The starting design was a minibinder of 63 residues that laid two helices against its target, a pyridoxamine 5'-phosphate oxidase N-terminal domain-containing protein from Gammaproteobacteria. Every structure and every change in binding described here was computed, and none was measured.

The target sequence: MRNFYSENQLRIQKLNGSERIAKQLEDTRLMIEFNDDVAQIVNSSLFFFIATSSGDRNLECSYKGGNEGFVRVMSDNELAFANYDGNGMYKTLGNIDENPEVALLFIQFNGDKRRIRINGRARISTDKEITQHFPKAESVIIVEAEFIFPNCPRHIHTMRFEENSIYSPTEGYTPPEPYWKSKPDLAPYVKKR

The starting binder: MSIDVDALPENYEDAVEAMKAVGREIMALRKSGGGPERLAELRALYRKLRARALELDREERER

Here is the predicted structure of the unmutated complex.
Amino acid sequence: MRNFYSENQLRIQKLNGSERIAKQLEDTRLMIEFNDDVAQIVNSSLFFFIATSSGDRNLECSYKGGNEGFVRVMSDNELAFANYDGNGMYKTLGNIDENPEVALLFIQFNGDKRRIRINGRARISTDKEITQHFPKAESVIIVEAEFIFPNCPRHIHTMRFEENSIYSPTEGYTPPEPYWKSKPDLAPYVKKR
Amino acid sequence: MSIDVDALPENYEDAVEAMKAVGREIMALRKSGGGPERLAELRALYRKLRARALELDREERER
């Protein structure tokens, strides 16, 4: 069981005179379960960012994108997302397998700009009751949320959504192969399906 | 933690501390894979305490 703020984070708050507002934000904005508002943001998201680390605390940050429904709230404190075929580096999955602690960031750049952060623990799922809802996913990652909290949207730039990626899988649609797989120095090593 | 749902805290600080204590118990129960009935009881209590804390916070601002 961990606290929402670390000892050193509390020390920095005190040095900057922000401990009272930080406590108020924790006391009134932190959630330990999804509500309808957050679930709608997650379920409608076309992308999010995930931070992971190895056992040696080497950090990775990854963009995860897909069509609507590729990430879904599954219960009061769990979400799941499709992990699609990538470049074979598997840095995110390797980190999750070794150290399940993750941080997710959901951002909306238009309309009601929102920024939702989730701290939790991830696991790789092979349960067909779950994976059947994520067609074309190479694997499904389940995140058990520990802390769910909003952040101020003040510095979120306005951006307009234009279109989904043609590489995002959907049932009945096979995306084109990405150009990098055909590069002469990489093509001999690309995994055959 | 032994929080009685019929005797909710009367001040903001007590409500917040009770809410956090129940939250820690929920997280511990989730980690251990505890029974769903106990988890449902704790979640219901957590929601009542959170609502109480927010109510007390608003009342204090309106004074």
């Amino acid at each position: 069981m961990r606290n929402f703020y670390s000892e050193n984070q509390l020390r920095i708050q005190k040095l900057n005179g922000s401990e009272r507002i930080a406590k108020q934000l924790e006391d009134t904005r932190l959630m330990i379960e999804f509500n309808d508002d957050v679930a709608q943001i997650v379920n409608s998201s076309l992308f999010f960012f995930i931070a992971t680390s190895s056992g040696d605390r080497n950090l990775e940050c990854s963009y995860k994108g897909g069509n609507e429904g590729f990430v879904r709230v599954m219960s009061d404190n769990e979400l799941a997302f499709a992990n699609y075929d990538g470049n074979g580096m598997y840095k995110t999955l390797g980190n999750i397998d070794e150290n399940p602690e993750v941080a997710l960031l959901f951002i909306q750049f238009n309309g009601d700009k929102r920024r939702i952060r989730i701290n939790g623990r991830a696991r790789i799922s092979t349960d067909k009751e779950i994976t059947q809802h994520f067609p074309k996913a190479e694997s499904v990652i389940i995140v058990e949320a520990e802390f769910i909290f909003p952040n101020c949207p003040r510095h979120i730039h306005t951006m307009r959504f234009e279109e989904n990626s043609i590489y995002s899988p959907t049932e009945g649609y096979t995306p084109p192969e990405p150009y990098w797989k055909s590069k002469p120095d990489l093509a001999p090593y690309v995994k055959k399906r | 933690m032994s929080i009685d749902v019929d005797a909710l805290p009367e001040n903001y600080e007590d409500a917040v501390e009770a809410m956090k204590a129940v939250g820690r118990e929920i997280m511990a129960l989730r980690k251990s894979g505890g029974g769903p009935e106990r988890l449902a009881e704790l979640r219901a209590l957590y929601r009542k305490l959170r609502a109480r804390a927010l109510e007390l916070d608003r009342e204090e601002r309106e004074r």

The binder's first helix ran from target Gln24 and Asp27 to a loop carrying Ile32, which binder Ile26, Met27 and Tyr46 surrounded. From the second helix, Arg43 and Arg47 reached an acidic patch formed by target Glu33 and Asp76. This design was the first baseline, the best so far against which a trial was judged.

The first trial combined Tyr12→Phe and Arg43→Lys, and the predicted verdict was an improved binder. Position 12 exchanged a hydrogen bond with target Gln24 for ring contact with Asp27 and Thr28. Lys43 kept the salt bridge to target Asp76 but lost the one to Glu33, while binder Arg47 gained one to Asp76. Neither substitution could be credited alone, and both entered the baseline.

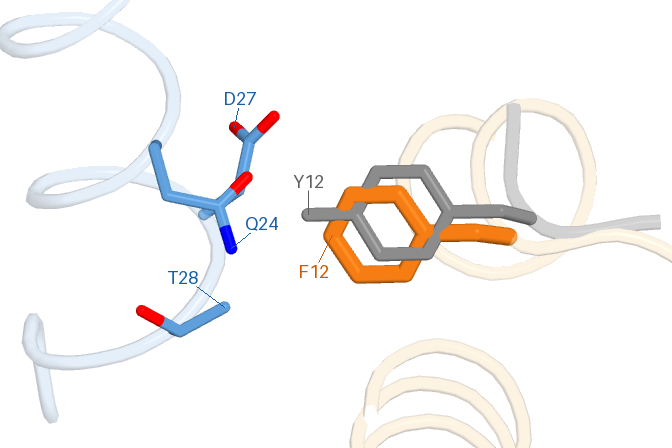
Tyr12→Phe beside target Gln24, Asp27 and Thr28, with the old side chain gray, the new one orange and target residues blue. Each close-up shows one of several predicted models, with close polar atoms joined by dashes; the text follows the consensus of the predictions, so the two can differ.

With Phe12→Leu and Arg24→Phe, the binder was expected to be poorer than the baseline. Phe24 lay more fully against target Met1 than arginine had, but Leu12 lost hold of Asp27 and Thr28. Perhaps leucine lacked the reach and flat face of the ring.

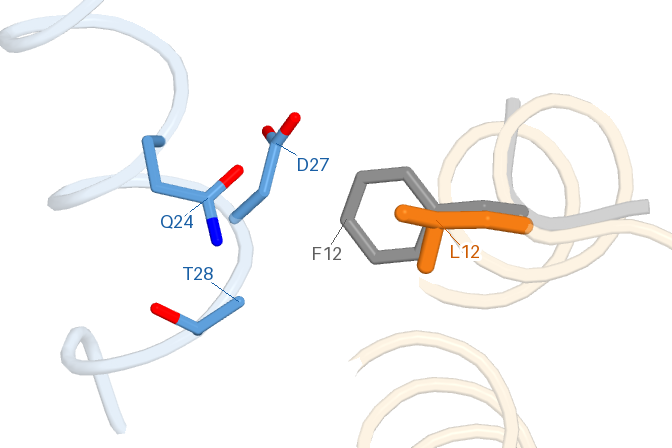
Phe12→Leu near target Gln24, Asp27 and Thr28.

Modeled next were Met19→Phe, Met27→Phe and Arg50→Ala, which together appeared to impair binding. Position 19 still only grazed target Asp27. The rigid Phe27 kept target Met1 and Glu146 but lost Ile32, and Ala50 gave up arginine's light contact with the stretch from Thr28 to Met31. Either loss could have mattered.

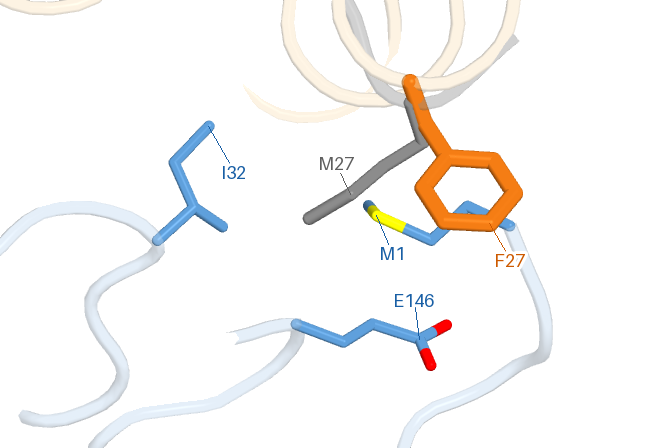
Met27→Phe with target Met1, Ile32 and Glu146.

A binder carrying Val16→Ala, Lys31→Arg and Ala53→Val was predicted to outperform the baseline. Lys31 had made no lasting contact, whereas Arg31 formed a salt bridge with target Glu146, despite the nearby positive Arg121. Ala16 still met target Asp27, Val53 brushed it, and binder Glu13 and Glu17 now paired with target Lys23. The added charge pairs offered a plausible explanation, and all three substitutions were kept.

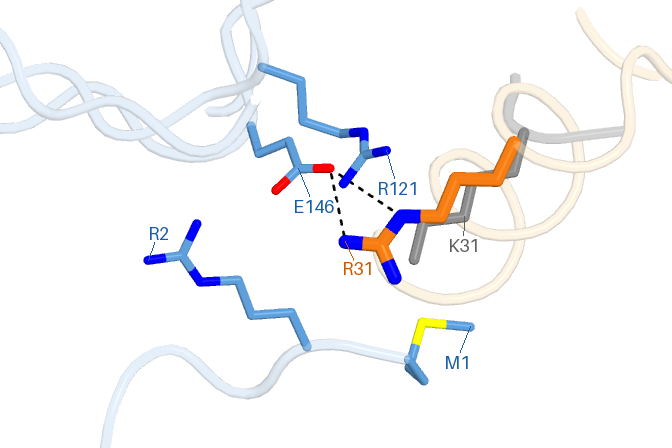
Lys31→Arg among target Met1, Arg2, Arg121 and Glu146.

The predicted effect of Ile26→Val was that binding became neither stronger nor weaker. Both side chains rested against target Ile32, so isoleucine's extra carbon seemed dispensable. The baseline stayed as it was.

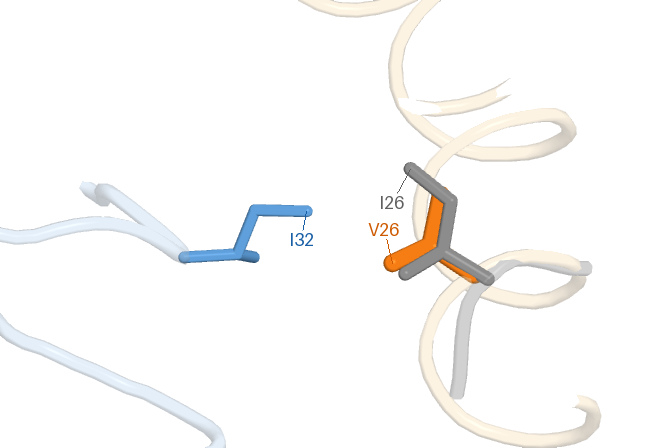
Ile26→Val next to target Ile32.

For Arg24→Val, Arg30→Tyr and Arg47→His, the computed verdict was a badly impaired binder. Val24 still met target Met1. Tyr30 made a hydrogen bond to target Glu33 but lost the salt bridge to Asp76, and the shorter, mostly neutral His47 kept neither of arginine's bridges to those acids. The binder's pairing with target Lys23 also vanished. Stripping positive charge from beside the acidic patch was probably costly.

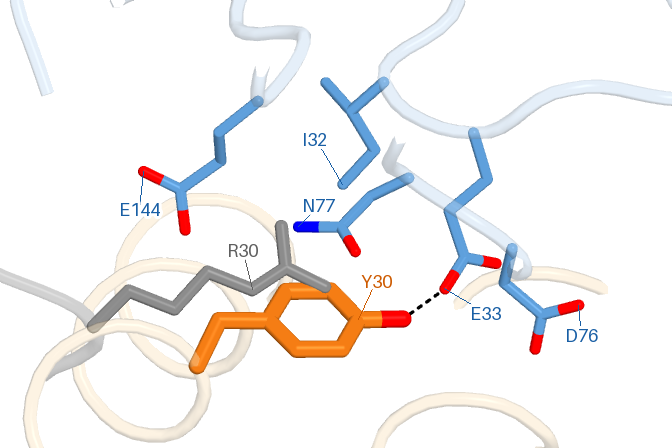
Arg30→Tyr with target Ile32, Glu33, Asp76, Asn77 and Glu144.

Phe12→Met, Glu17→Ile and Asp57→Met were expected to make a poorer binder than the baseline. Met12 only skimmed target Gln24, without the ring's contacts to Asp27 and Thr28. Ile17 could not pair with target Lys23, and Met57 stayed against Thr28 but lost the hydrogen bond to Gln24. Nonpolar side chains seemed a poor trade opposite these polar partners.

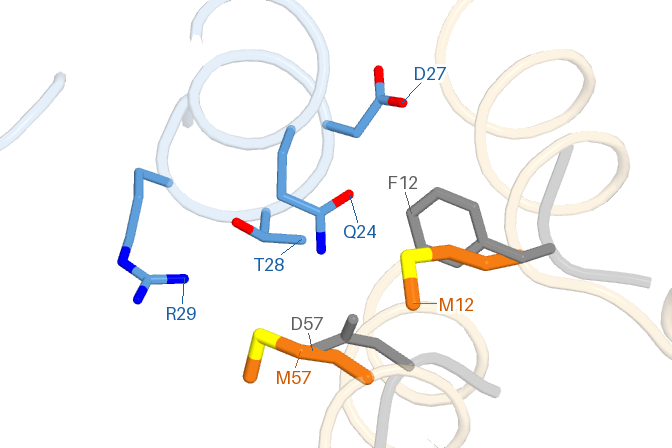
Asp57→Met and Phe12→Met near target Gln24, Asp27, Thr28 and Arg29.

The next model held Met1→Leu, Ser2→Asn, Ile26→Val and Met27→Leu, and the set appeared to enhance predicted binding. The first two lay away from the target, and Val26 again met target Ile32. Leu27 kept target Met1 and Glu146, exchanging Arg2 and Phe147 for Ile32, while binder Arg30 gained a hydrogen bond to the Ile32 backbone and a salt bridge to Glu33. Since Val26 alone had been neutral, Leu27 was a reasonable but unproven source of the gain. All four were carried forward.

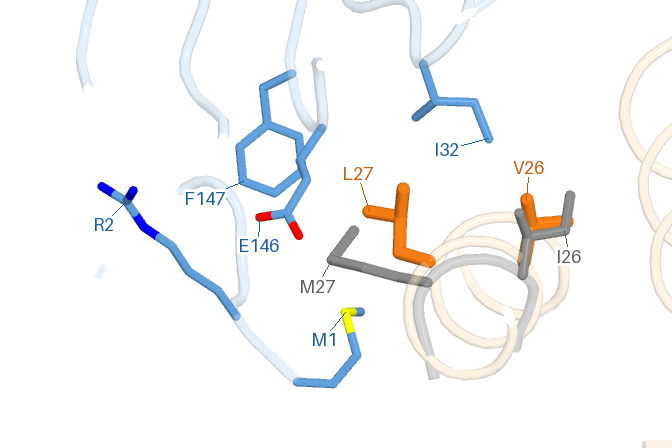
Met27→Leu and Ile26→Val with target Met1, Arg2, Ile32, Glu146 and Phe147.

The variant with Glu13→Asp, Lys43→Arg and Asp57→Glu roughly matched the baseline in predicted binding. Asp13 still paired with target Lys23, and Arg43 added a bridge to Glu33. However, Glu57 lost the hydrogen bond to target Gln24, and binder Glu17 parted from Lys23. With every charge preserved, small gains and losses may have canceled, and nothing was kept.

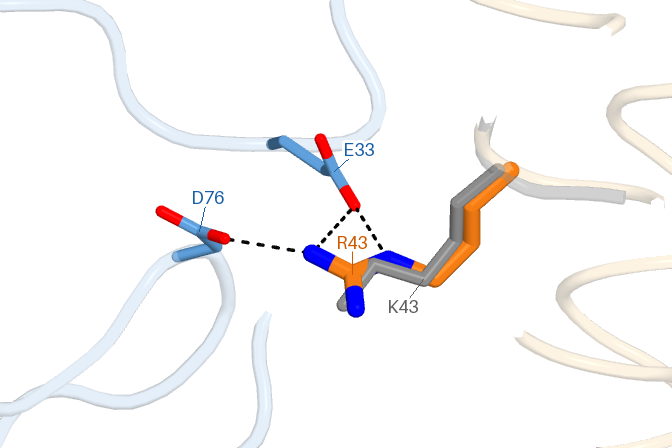
Lys43→Arg facing target Glu33 and Asp76.

With Phe12→Asp, Ala16→Val, Arg30→Ala and Leu54→Pro, binding was predicted to become much weaker. The binder shifted on the target. Val16 still touched target Asp27, but Asp12 and Pro54 lost their contacts, and Ala30 let go of Ile32, Glu33 and Asn77. An acid near target Asp27 could have been repelled, and proline could have distorted the second helix, so no single cause stood out.

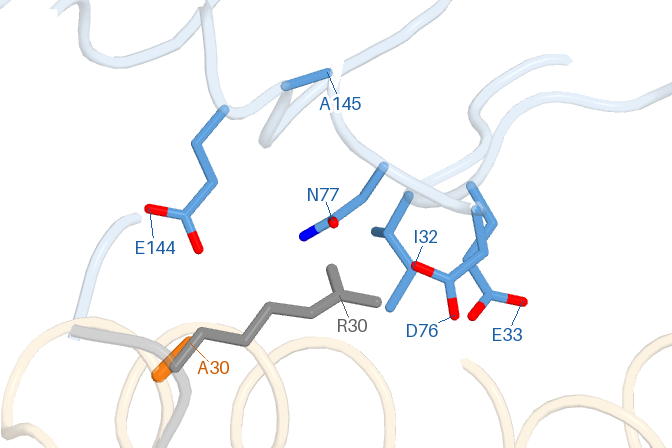
Arg30→Ala near target Ile32, Glu33, Asp76 and Asn77.

Lys20→Tyr with Lys43→Tyr drew a predicted verdict of a severely impaired binder. Tyr20 stayed against target Glu26 but lost the salt bridge to Asp27. Tyr43 touched target Glu33 and hydrogen-bonded to Asn77, but lost the bridge to Asp76. Binder Arg30 moved from the Ile32 backbone toward target Glu144, and the pairs with Lys23 broke. Neutral rings apparently could not stand in for these charges.

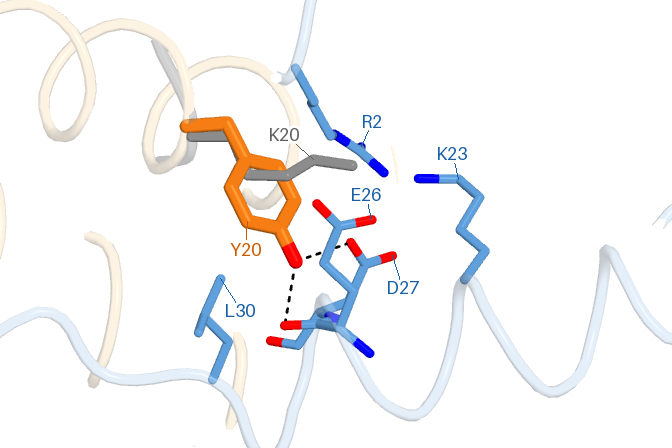
Lys20→Tyr with target Lys23, Glu26 and Asp27.

Tyr46→Ile was expected to give a far poorer binder than the baseline. Both residues touched target Ile32, so the contacts did not explain the drop. The broad ring may have filled space or supported neighboring side chains in a way isoleucine could not.

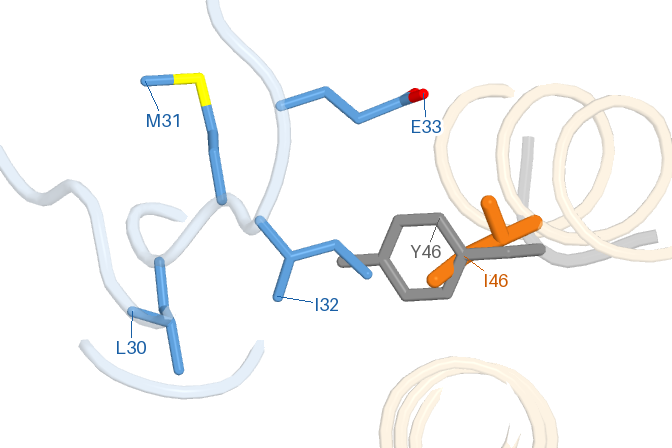
Tyr46→Ile beside target Leu30, Met31, Ile32 and Glu33.

Gly23→Ile was modeled next, and it appeared to strengthen binding. Glycine had scarcely reached target Ile32, whereas isoleucine settled against it. Binder Tyr46 gained a hydrogen bond to the Ile32 backbone and contact with Glu33, and Arg50 met target Met31, although Arg30 lost its bridge to Glu33. The new side chain probably filled a hydrophobic gap, and replacing glycine may also have steadied the helix. It joined the baseline.

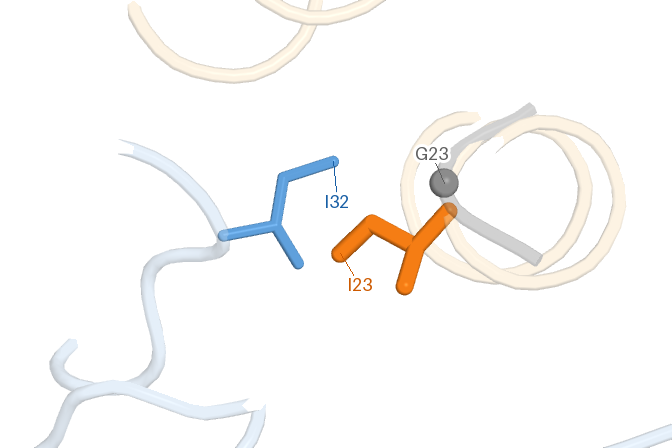
Gly23→Ile next to target Ile32.

A binder with Arg31→Lys and Arg50→Leu was predicted to underperform the baseline. Lys31 kept the charge but lost the salt bridges to target Glu101 and Glu146, suggesting that arginine's longer reach and broad tip mattered. Leu50 lost both the hydrogen bond to the target's Thr28 backbone and the contact with Met31, which could equally have contributed.

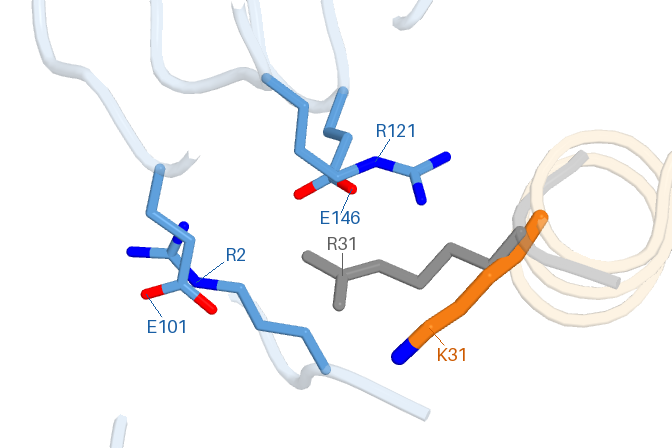
Arg31→Lys among target Arg2, Glu101, Arg121 and Glu146.

Ala7→Asn and Lys43→Arg left predicted binding about where it was. Position 7 remained clear of the target. Arg43 again added target Glu33 to its pairing with Asp76, while binder Arg30 lost its hydrogen bond to the Ile32 backbone. Either positive residue seemed acceptable at position 43, and the baseline kept lysine.

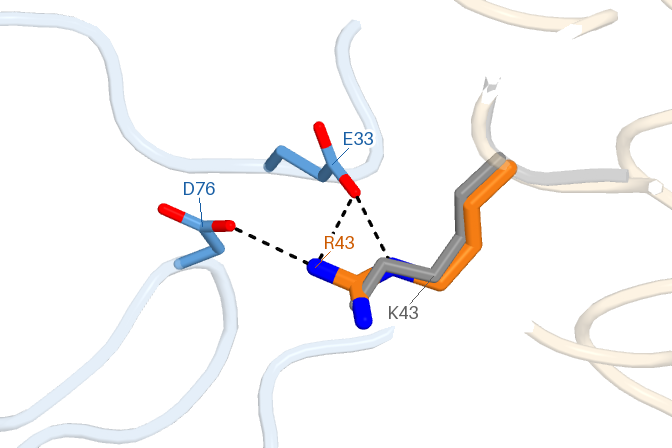
Lys43→Arg between target Glu33 and Asp76.

For Phe12→Gln, Leu27→Lys and Lys43→Asn, the computed verdict was a greatly impaired binder. Gln12 hydrogen-bonded to target Gln24 but left Asp27 and Thr28. Lys27 abandoned target Glu146 and Phe147 for Met1 and the Arg2 backbone, and Asn43 lost the bridge to Asp76. The new hydrogen bonds apparently did not make up for the lost nonpolar contact and charge pairing.

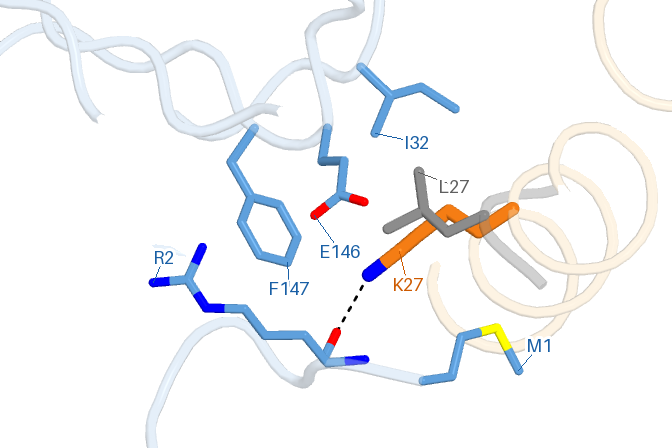
Leu27→Lys with target Met1, Arg2, Ile32, Glu146 and Phe147.

The best design was therefore the baseline reached with Gly23→Ile. It also carried Met1→Leu, Ser2→Asn, Tyr12→Phe, Val16→Ala, Ile26→Val, Met27→Leu, Lys31→Arg, Arg43→Lys and Ala53→Val. It was predicted to bind far better than the start, with a confidently modeled interface.

Its sequence: LNIDVDALPENFEDAAEAMKAVIREVLALRRSGGGPERLAELKALYRKLRARVLELDREERER

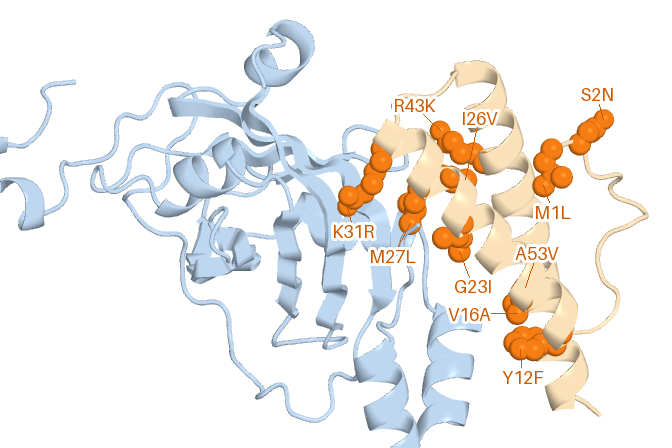
The whole final complex, with the target pale blue, the binder pale orange and side chains that differ from the start as orange spheres.

The predictions favored a close nonpolar fit around target Ile32, with isoleucine at binder position 23, valine or isoleucine at 26 and tyrosine at 46. These were the only positions tested singly. Combined trials pointed to phenylalanine at 12, against target Asp27 and Thr28, and leucine at 27, near Glu146 and Phe147.

Around that core, the predictions favored matched charges and hydrogen bonds. Binder Lys20 faced target Asp27, Arg31 faced Glu101 and Glu146, and Arg47, with lysine or arginine at 43, faced Glu33 and Asp76. Binder Arg30 and Arg50 held the target backbone, acids at 13 and 17 met target Lys23, and Asp57 met Gln24. The changes to avoid, judging by the designs predicted to bind worse, were removing the ring at 12 or 46, neutralizing the binder's positive residues opposite target acids, placing a charge at 27 and putting proline in the second helix.